# Fitting a minibinder to the helices of FlgN

The binding site on the flagellar biosynthesis protein FlgN from Desulfuribacillus mixes greasy and charged side chains along its helices. A binder must cover the hydrocarbon without burying charges that lack a partner.

Target sequence: MKFIEKFCEILSEQLTLHEKLLTLSQDKKTILIEGSLPKLEKIIKEEHNLIQESRHLEKDRNAMIQQLAESLKIAPDNVTISFLIEVVQEDIAKQRLSSLKEKLEEVLKELSQVNQLNAKLLKQSLEYIQTTMESITDDPEQEMVYGNPSKSNAKKGRSVFDTRT

Starting 90-residue minibinder: MARRRRRREELERIIEELAEALDILDSLEEARGEGEEGEEEAEEIIPHNPTQALVYDIFKDNEDDGKLIMLLGPEAVELYIRAMRLLEEE

The two are predicted to dock like this:
């Protein structure tokens, strides 16, 4: 079926692209731990490029789904990869779709796991920035005579920089 | 002096934006086990991420919570980079 061949080609491109996104997210994790801003800037530029490619591929995939749903007179939401695996009778096409679905499942789950860790790393970094900024704010050199250092303590003893001893 | 205070105010605004984005992600992760309302909020947090449609398709028939796979985009890291650059100038 020509539809299935083209649909698998789009899925294969999406798989390759998400494998690249996974690699970037793993690199992002390493670089966040290092704290290298130039390396982060480079990764962000590449990530934007991959997201634009993904947007194009998803548009093509959705157009195919809409066309098939119209031909079969069913709701587009019901034209899933699992649906296609069920209705395709040719064994080679069924195997190709199943393999692509399994590989995409794996990559997307790994991407989610790395992204969850990266979000935690960003949250830790944000806490460091907030603590550092509070230390600068409490510096009398920057403030008028009526500085209020007790406010930094109201942030519940963030003792990462316990330098007040 | 005016320049230093303006950079400080910009840094505070960026920090708030990043904290809000990360807090929303935490809230959605906690709400995932409760009910059906989290789907709308997930779209708001990760706007313009084309992978969401693919995730929905692949995991729709699964019983797991794959619909809310966390997709951390470049926007949060961009905010972090801007904040760190401003902090270095201090």
């Amino acid at each position: 079926m020509k539809f299935i061949e083209k649909f698998c080609e789009i899925l294969s491109e999406q798989l390759t692209l998400h494998e690249k996104l996974l690699t970037l997210s793993q690199d992002k994790k390493t670089i966040l731990i290092e704290g290298s801003l130039p390396k982060l800037e480079k990764i962000i530029k590449e990530e934007h490029n991959l997201i634009q490619e993904s947007r194009h591929l998803e548009k093509d995939r959705n157009a195919m789904i809409q066309q098939l749903a119209e031909s079969l007179k069913i709701a587009p939401d019901n034209v899933t990869i699992s649906f296609l695996i069920e209705v395709v009778q040719e064994d080679i096409a069924k195997q190709r779709l199943s393999s692509l679905k399994e590989k995409l499942e794996e990559v997307l789950k790994e991407l989610s796991q790395v992204n969850q860790l990266n979000a935690k790393l960003l949250k830790q970094s944000l806490e460091y920035i907030q603590t550092t900024m509070e230390s600068i704010t409490d510096d009398p050199e920057q403030e008028m005579v009526y500085g209020n250092p007790s406010k930094s303590n109201a942030k519940k003893g963030r003792s990462v920089f316990d330098t007040r001893t | 002096m005016a320049r230093r205070r303006r950079r400080r105010e910009e840094l505070e605004r960026i920090i708030e934006e990043l904290a809000e984005a990360l807090d929303i992600l935490d809230s959605l992760e906690e709400a995932r086990g409760e009910g059906e309302e989290g789907e709308e909020e997930a779209e708001e947090i990760i706007p313009h991420n084309p992978t969401q449609a693919l995730v929905y398709d692949i995991f729709k028939d699964n019983e797991d919570d794959g619909k809310l796979i966390m997709l951390l985009g470049p926007e949060a890291v961009e905010l972090y980079i801007r904040a760190m650059r401003l902090l270095e100038e201090e």

All structures and binding outcomes here are computational predictions, not measurements. Each design mutates the best one so far, the parent sequence. Mutated residues belong to the binder, and the residues they contact belong to the target.

## Leucine 25 to methionine, proline 74 to threonine

Q: Leu25 has no steady partner, while Pro74 rests against target Ile44, Glu47, His48 and Ile51. How do the mutations affect predicted affinity?

A: It increases, and this design becomes the parent sequence. Met25 grazes Ala119, and Thr74 hydrogen-bonds to Glu47, as proline's side chain cannot. That bond may help, but the binder also repositions, and neither mutation is tested alone.

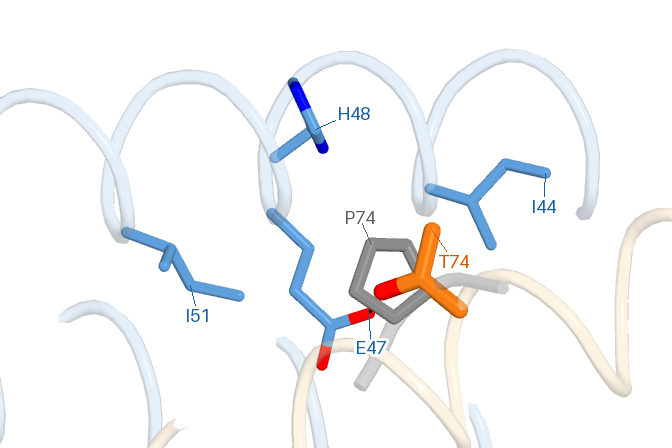
Proline 74 to threonine near target Ile44, Glu47, His48 and Ile51, with the old side chain gray, the new orange and target residues blue. These views use one predicted model apiece and draw its polar contacts as dashes; the text follows the consensus of the predictions, so the two can differ.

## Glycine 66 to alanine, glutamate 90 to leucine

Q: Neither original residue holds a contact. Where does this design rank in predicted binding?

A: Below the parent sequence. Ala66 finds no partner, Leu90 brushes target Ile136, and the binder moves. These contacts do not explain the decline.

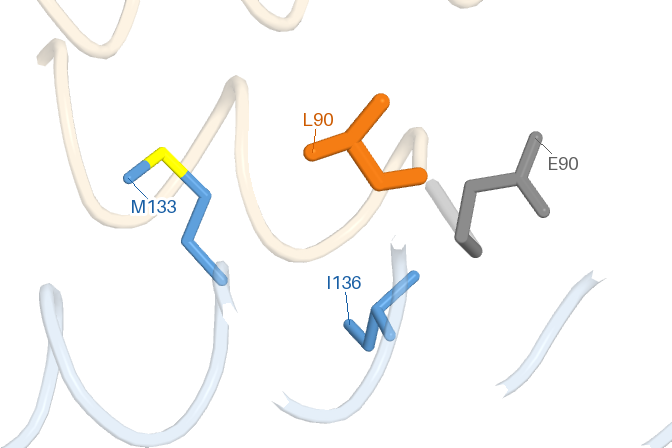
Glutamate 90 to leucine near target Met133 and Ile136.

## Leucine 54 to glutamate, leucine 87 to aspartate

Q: Leu54 skims target Val79 and Thr80, and Leu87 covers Ile129 and Thr132. What is the predicted verdict?

A: Strongly detrimental, with no reliable binding arrangement. Asp87 would press a charge against a largely nonpolar patch, a plausible cost, though Glu54 may contribute.

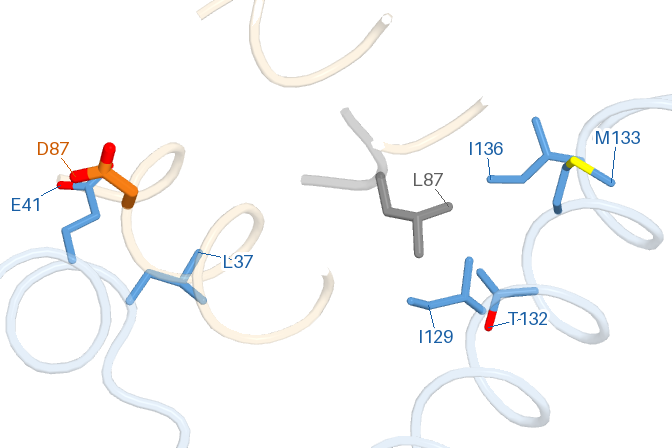
Leucine 87 to aspartate, overlaid on the parent's pose near target Ile129, Thr132, Met133 and Ile136.

## Glutamate 12 to arginine, asparagine 49 to proline, methionine 70 to serine, methionine 84 to arginine

Q: Glu12 meets target Met133, Asn49 is free, Met70 touches Leu21, and Met84 lies against Leu37, Tyr128 and Ile129. Is this change neutral for predicted binding?

A: No, it is detrimental. In a shifted complex, Arg12 keeps Met133, Pro49 stays free, and Ser70 meets Ile51. Arg84 loses Tyr128 but hydrogen-bonds to Gly35's backbone. Reduced hydrophobic cover at position 70 may matter.

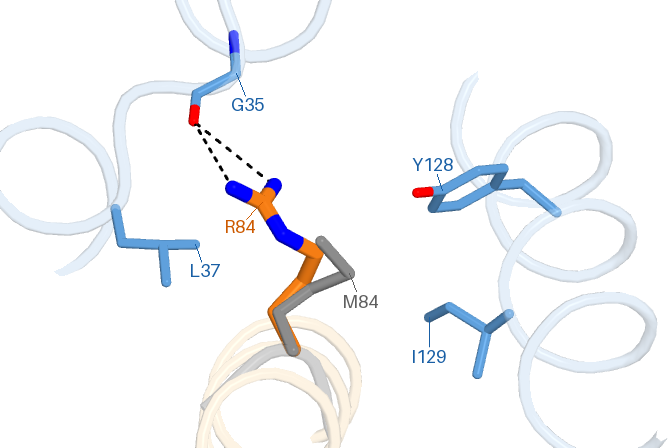
Methionine 84 to arginine near target Gly35, Leu37, Tyr128 and Ile129.

## Leucine 54 to arginine, aspartate 57 to arginine

Q: Leu54 skims target Val79 and Thr80, while Asp57 touches Thr80 and hydrogen-bonds to Ser82. How does the modelled interaction change?

A: Its strength is about unaltered, and the parent sequence stays. The binder resettles with neither arginine engaged, suggesting that the Ser82 bonds are dispensable.

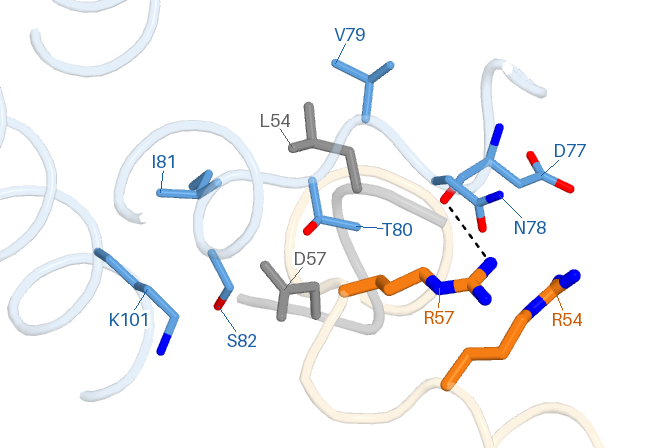
Leucine 54 and aspartate 57 to arginine near target Val79, Thr80, Ile81 and Ser82.

## Proline 50 to alanine, leucine 54 to phenylalanine, methionine 70 to alanine, tyrosine 80 to phenylalanine

Q: Pro50 is free, Leu54 grazes the target, and Met70 touches Leu21. Tyr80 nestles among Leu32, Leu40, Leu122, Ser125 and Ile129. What happens to predicted affinity?

A: It decreases. The binder shifts, Ala50, Phe54 and Ala70 lack steady partners, and Phe80 trades Leu32 for Phe161. Shortening Met70 again accompanies a loss, although removing tyrosine's hydroxyl could also matter.

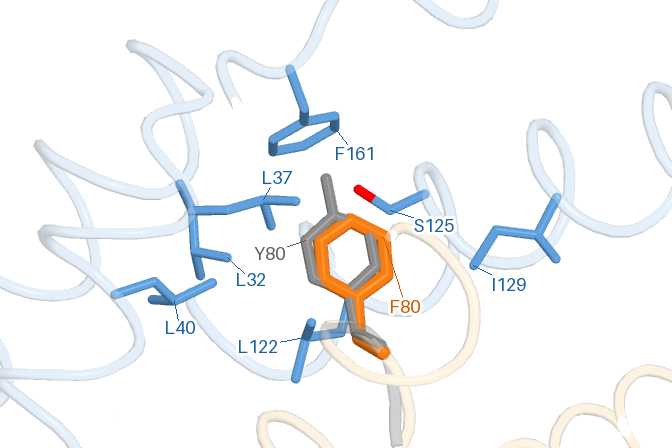
Tyrosine 80 to phenylalanine near target Leu32, Leu40, Leu122, Ile129 and Phe161.

## Arginine 8 to histidine, arginine 32 to histidine, glutamate 78 to phenylalanine, alanine 83 to lysine

Q: Arg8 meets target Thr137, Arg32 brushes Ser112, Glu78 touches Ile44, and Ala83 touches Ile129. How should the design rank in predicted binding?

A: Far below the parent sequence, without a dependable pose. A long, charged Lys83 may fit poorly against Ile129, but the culprit is unresolved.

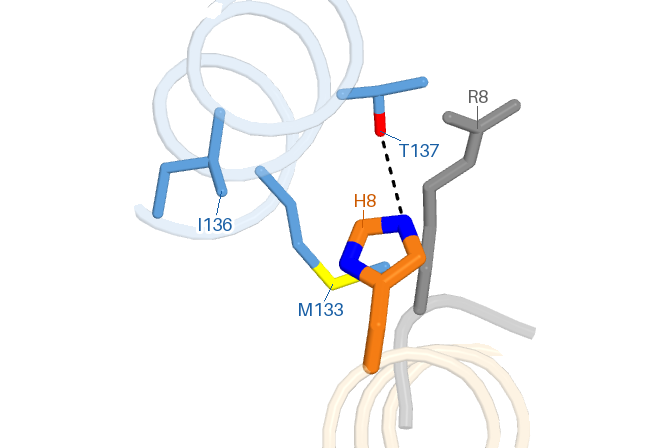
Arginine 8 to histidine near target Met133, Ile136 and Thr137.

## Arginine 4 to alanine, leucine 22 to alanine, alanine 83 to glycine, arginine 85 to methionine

Q: Arg4 grazes target Pro140, and Leu22 spans Ala119, Leu122 and Lys123. Ala83 touches Ile129, and Arg85 forms a salt bridge with Glu41. The computed verdict?

A: Strongly detrimental. Ala4 disengages, Ala22 keeps only Lys123, and Gly83 and Met85 scarcely reach their partners. Thinner packing and the missing salt bridge probably unsettle the binder, which moves.

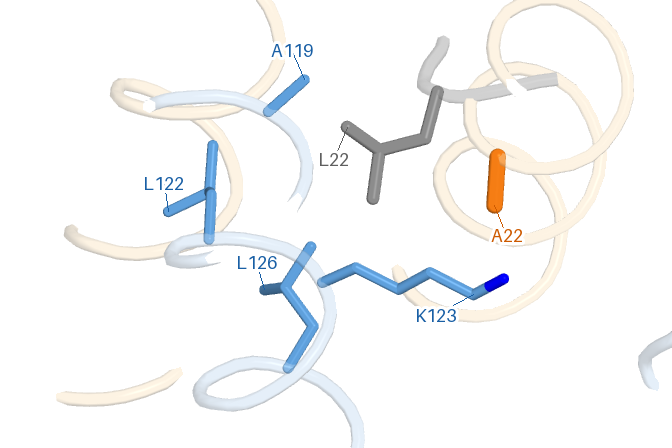
Leucine 22 to alanine near target Ala119, Leu122, Lys123 and Leu126.

## Leucine 22 to phenylalanine, arginine 32 to glutamine, lysine 67 to methionine, glutamate 78 to proline

Q: Leu22 spans target Ala119, Leu122 and Lys123, and Arg32 brushes Ser112. Lys67 pairs with Glu58, and Glu78 touches Ile44. Is the predicted effect neutral?

A: No, it is very detrimental. Phe22 exchanges Ala119 for Leu126, Gln32 disengages, Met67 relocates to Leu108, Lys109 and Ser112, and Pro78 hardly reaches Ile44. The lost charge pair could contribute, as could proline distorting the binder's third helix.

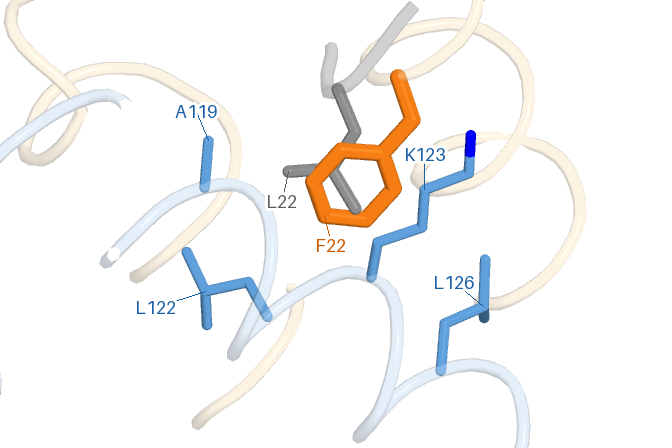
Leucine 22 to phenylalanine near target Ala119, Leu122, Lys123 and Leu126.

## Leucine 18 to valine, isoleucine 46 to phenylalanine, glutamate 63 to arginine, leucine 87 to tyrosine

Q: Leu18 touches target Leu126, Ile46 is free, Glu63 pairs with Arg61 beside Glu58, and Leu87 covers Ile129 and Thr132. How is the predicted interaction altered?

A: It is greatly diminished. Val18 keeps Leu126 and Tyr87 adds Met133, but Phe46 and Arg63 lack partners. The displaced binder loses both the Glu63 and Lys67 salt bridges, possibly outweighing the added packing.

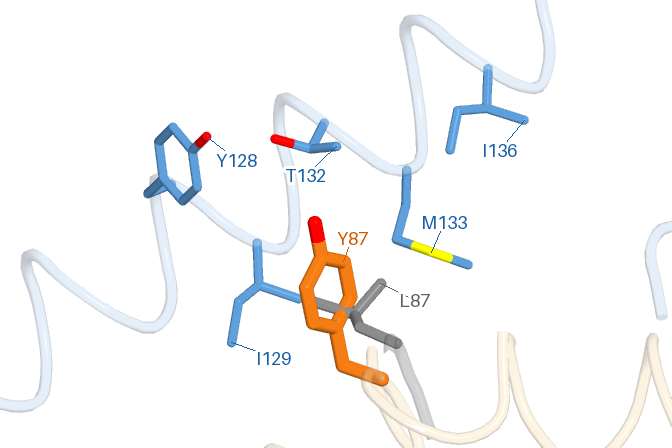
Leucine 87 to tyrosine near target Ile129, Thr132 and Met133.

## Threonine 51 to serine, phenylalanine 59 to leucine

Q: Thr51 is free, and Phe59 leans on target Leu108. What is the effect on computed affinity?

A: Nothing discernible, so the parent sequence stands. Ser51 stays free, Leu59 meets Ile81, and binder Lys60 pairs with target Asp77. One hydrophobic contact apparently substitutes for another.

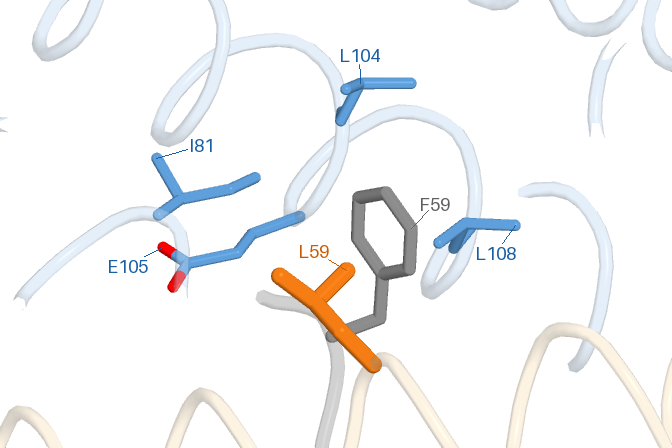
Phenylalanine 59 to leucine near target Ile81, Leu104, Glu105 and Leu108.

## Leucine 18 to asparagine, aspartate 57 to glutamine, glutamate 63 to aspartate, leucine 71 to lysine

Q: Leu18 touches target Leu126, Asp57 bonds to Ser82, Glu63 pairs with Arg61, and Leu71 covers Ile51. Where does predicted binding rank?

A: Far below the parent sequence, and no convincing complex emerges. Polar replacements facing Leu126 and Ile51 are likelier causes than losing Asp57, which an earlier design tolerates.

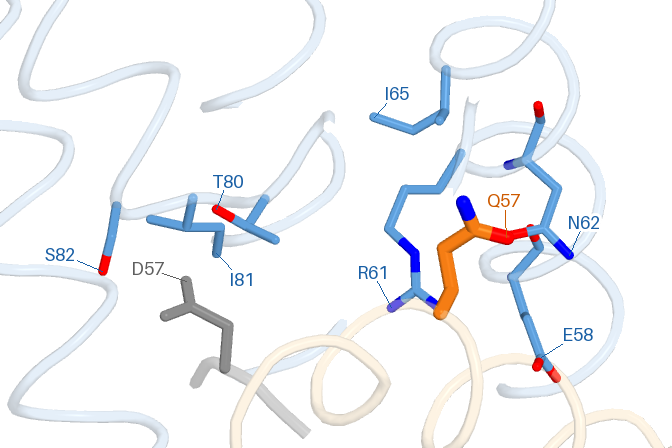
Aspartate 57 to glutamine, overlaid on the parent's pose near target Thr80, Ile81 and Ser82.

## Arginine 8 to glutamine, aspartate 26 to arginine, leucine 54 to asparagine, methionine 84 to lysine

Q: Arg8 meets target Thr137, Asp26 pairs with Lys123, Leu54 skims Val79 and Thr80, and Met84 contacts Leu37, Tyr128 and Ile129. What verdict is predicted?

A: About neutral, leaving the parent sequence in place. Gln8 and Asn54 make only glancing contacts, and Arg26 loses the salt bridge. Lys84 retains Leu37 and Ile129, its hydrocarbon stem perhaps standing in for methionine.

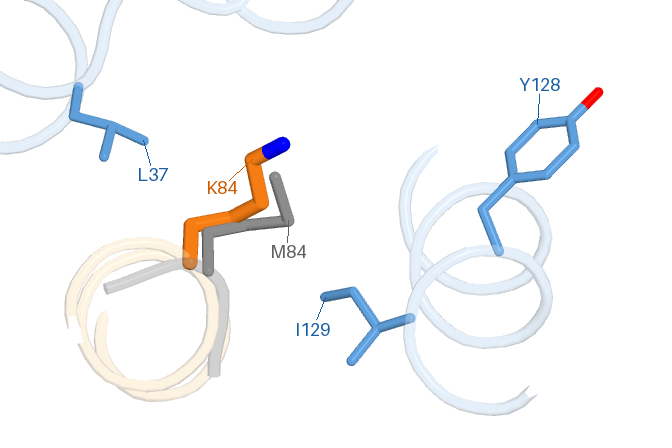
Methionine 84 to lysine near target Leu37, Tyr128 and Ile129.

## Leucine 11 to tyrosine, leucine 18 to methionine

Q: Leu11 rests on target Met133, and Leu18 on Leu126. Are these mutations expected to be neutral for binding?

A: No, they are strongly detrimental. Tyr11 adds Ile136, and Met18 adds Ile129 and Gln130, but binder Ile15 loses Leu126 and Ile129. The new shapes seem to push the first helix out of register.

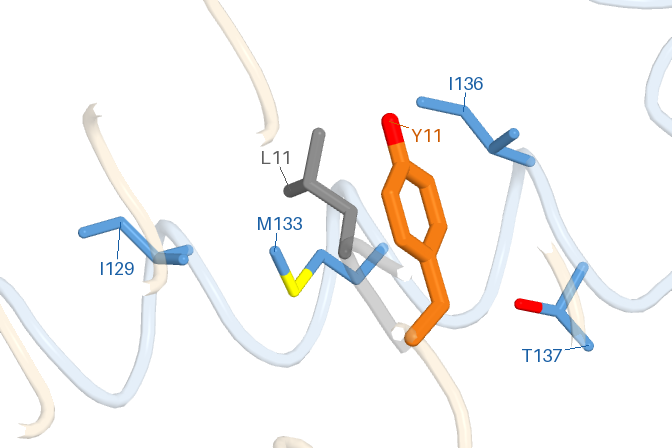
Leucine 11 to tyrosine near target Ile129, Met133, Ile136 and Thr137.

## Histidine 48 to asparagine, leucine 54 to arginine, valine 77 to alanine, isoleucine 81 to valine

Q: His48 is free and Leu54 grazes the target. Val77 touches Leu40, Ile44 and Leu122, while Ile81 touches Leu40 and Glu41. How does the modelled interaction respond?

A: It stays about as strong, and the parent sequence remains. Asn48 and Arg54 are unengaged, Ala77 keeps only Ile44, and Val81 keeps its partners. The binder adjusts, apparently accommodating smaller nonpolar groups here.

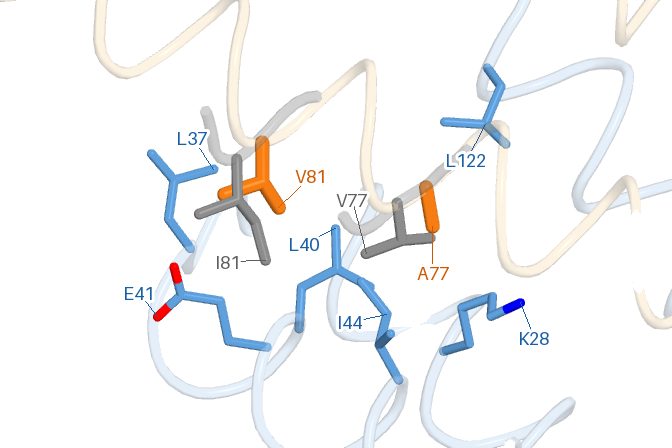
Valine 77 to alanine and isoleucine 81 to valine near target Leu40, Glu41, Ile44 and Leu122.

## Lysine 67 to arginine, isoleucine 69 to valine, glutamate 78 to aspartate, glutamate 90 to leucine

Q: Lys67 pairs with target Glu58, Glu78 touches Ile44, and Ile69 and Glu90 are free. What becomes of predicted affinity?

A: It increases, making this the parent sequence. Arg67 keeps the salt bridge and adds Ile51 and Arg55, despite the latter's like charge. Val69 stays free, Asp78 keeps Ile44, Leu90 brushes Met133 and Ile136, and binder Leu87 gains Met133. Arginine's wider reach may help, but no mutation is isolated, and Leu90 also appears in a design predicted to be weaker.

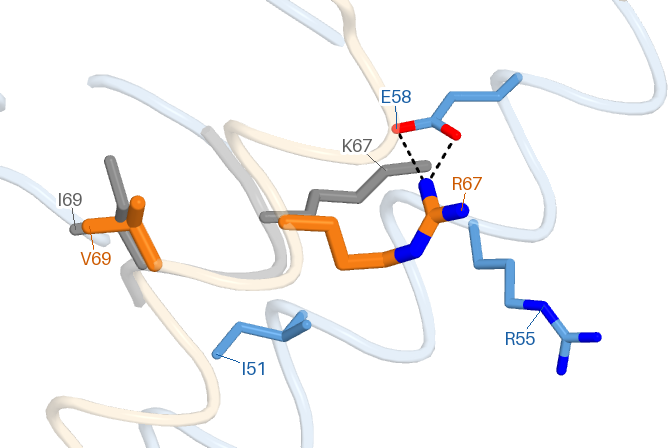
Lysine 67 to arginine and isoleucine 69 to valine near target Ile51, Arg55 and Glu58.

## The resulting binder and its target

The best design carries Met25, Arg67, Val69, Thr74, Asp78 and Leu90. It is predicted to bind better than the start, with a confidently modelled interface.

Final sequence: MARRRRRREELERIIEELAEALDIMDSLEEARGEGEEGEEEAEEIIPHNPTQALVYDIFKDNEDDGRLVMLLGTEAVDLYIRAMRLLEEL

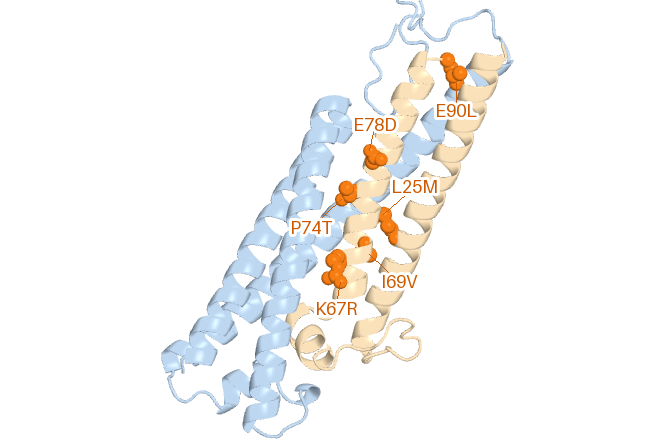
The final complex, with the target pale blue, the binder pale orange and side chains differing from the start as orange spheres.

The predictions favor aliphatic binder residues along target Leu122, Leu126, Ile129 and Met133: leucines 11, 18, 22 and 87, Ile15 and a small Ala83. Binder Tyr80 reaches across to target Leu32 and Leu40, while Met70 and Leu71 cover Leu21 and Ile51.

Around this core, the favored design pairs binder Glu63 with target Arg61, Arg67 with Glu58, Arg85 with Glu41, and Thr74 with Glu47. Binder positions 26, 54, 57, 59, 77 and 81 tolerate some change.

Since mutations come in groups, the cautions are inferences. The predictions discourage reshaping the core leucines, putting charge at positions 71, 83 or 87, shortening Met70, and placing proline or a bulky ring at position 78.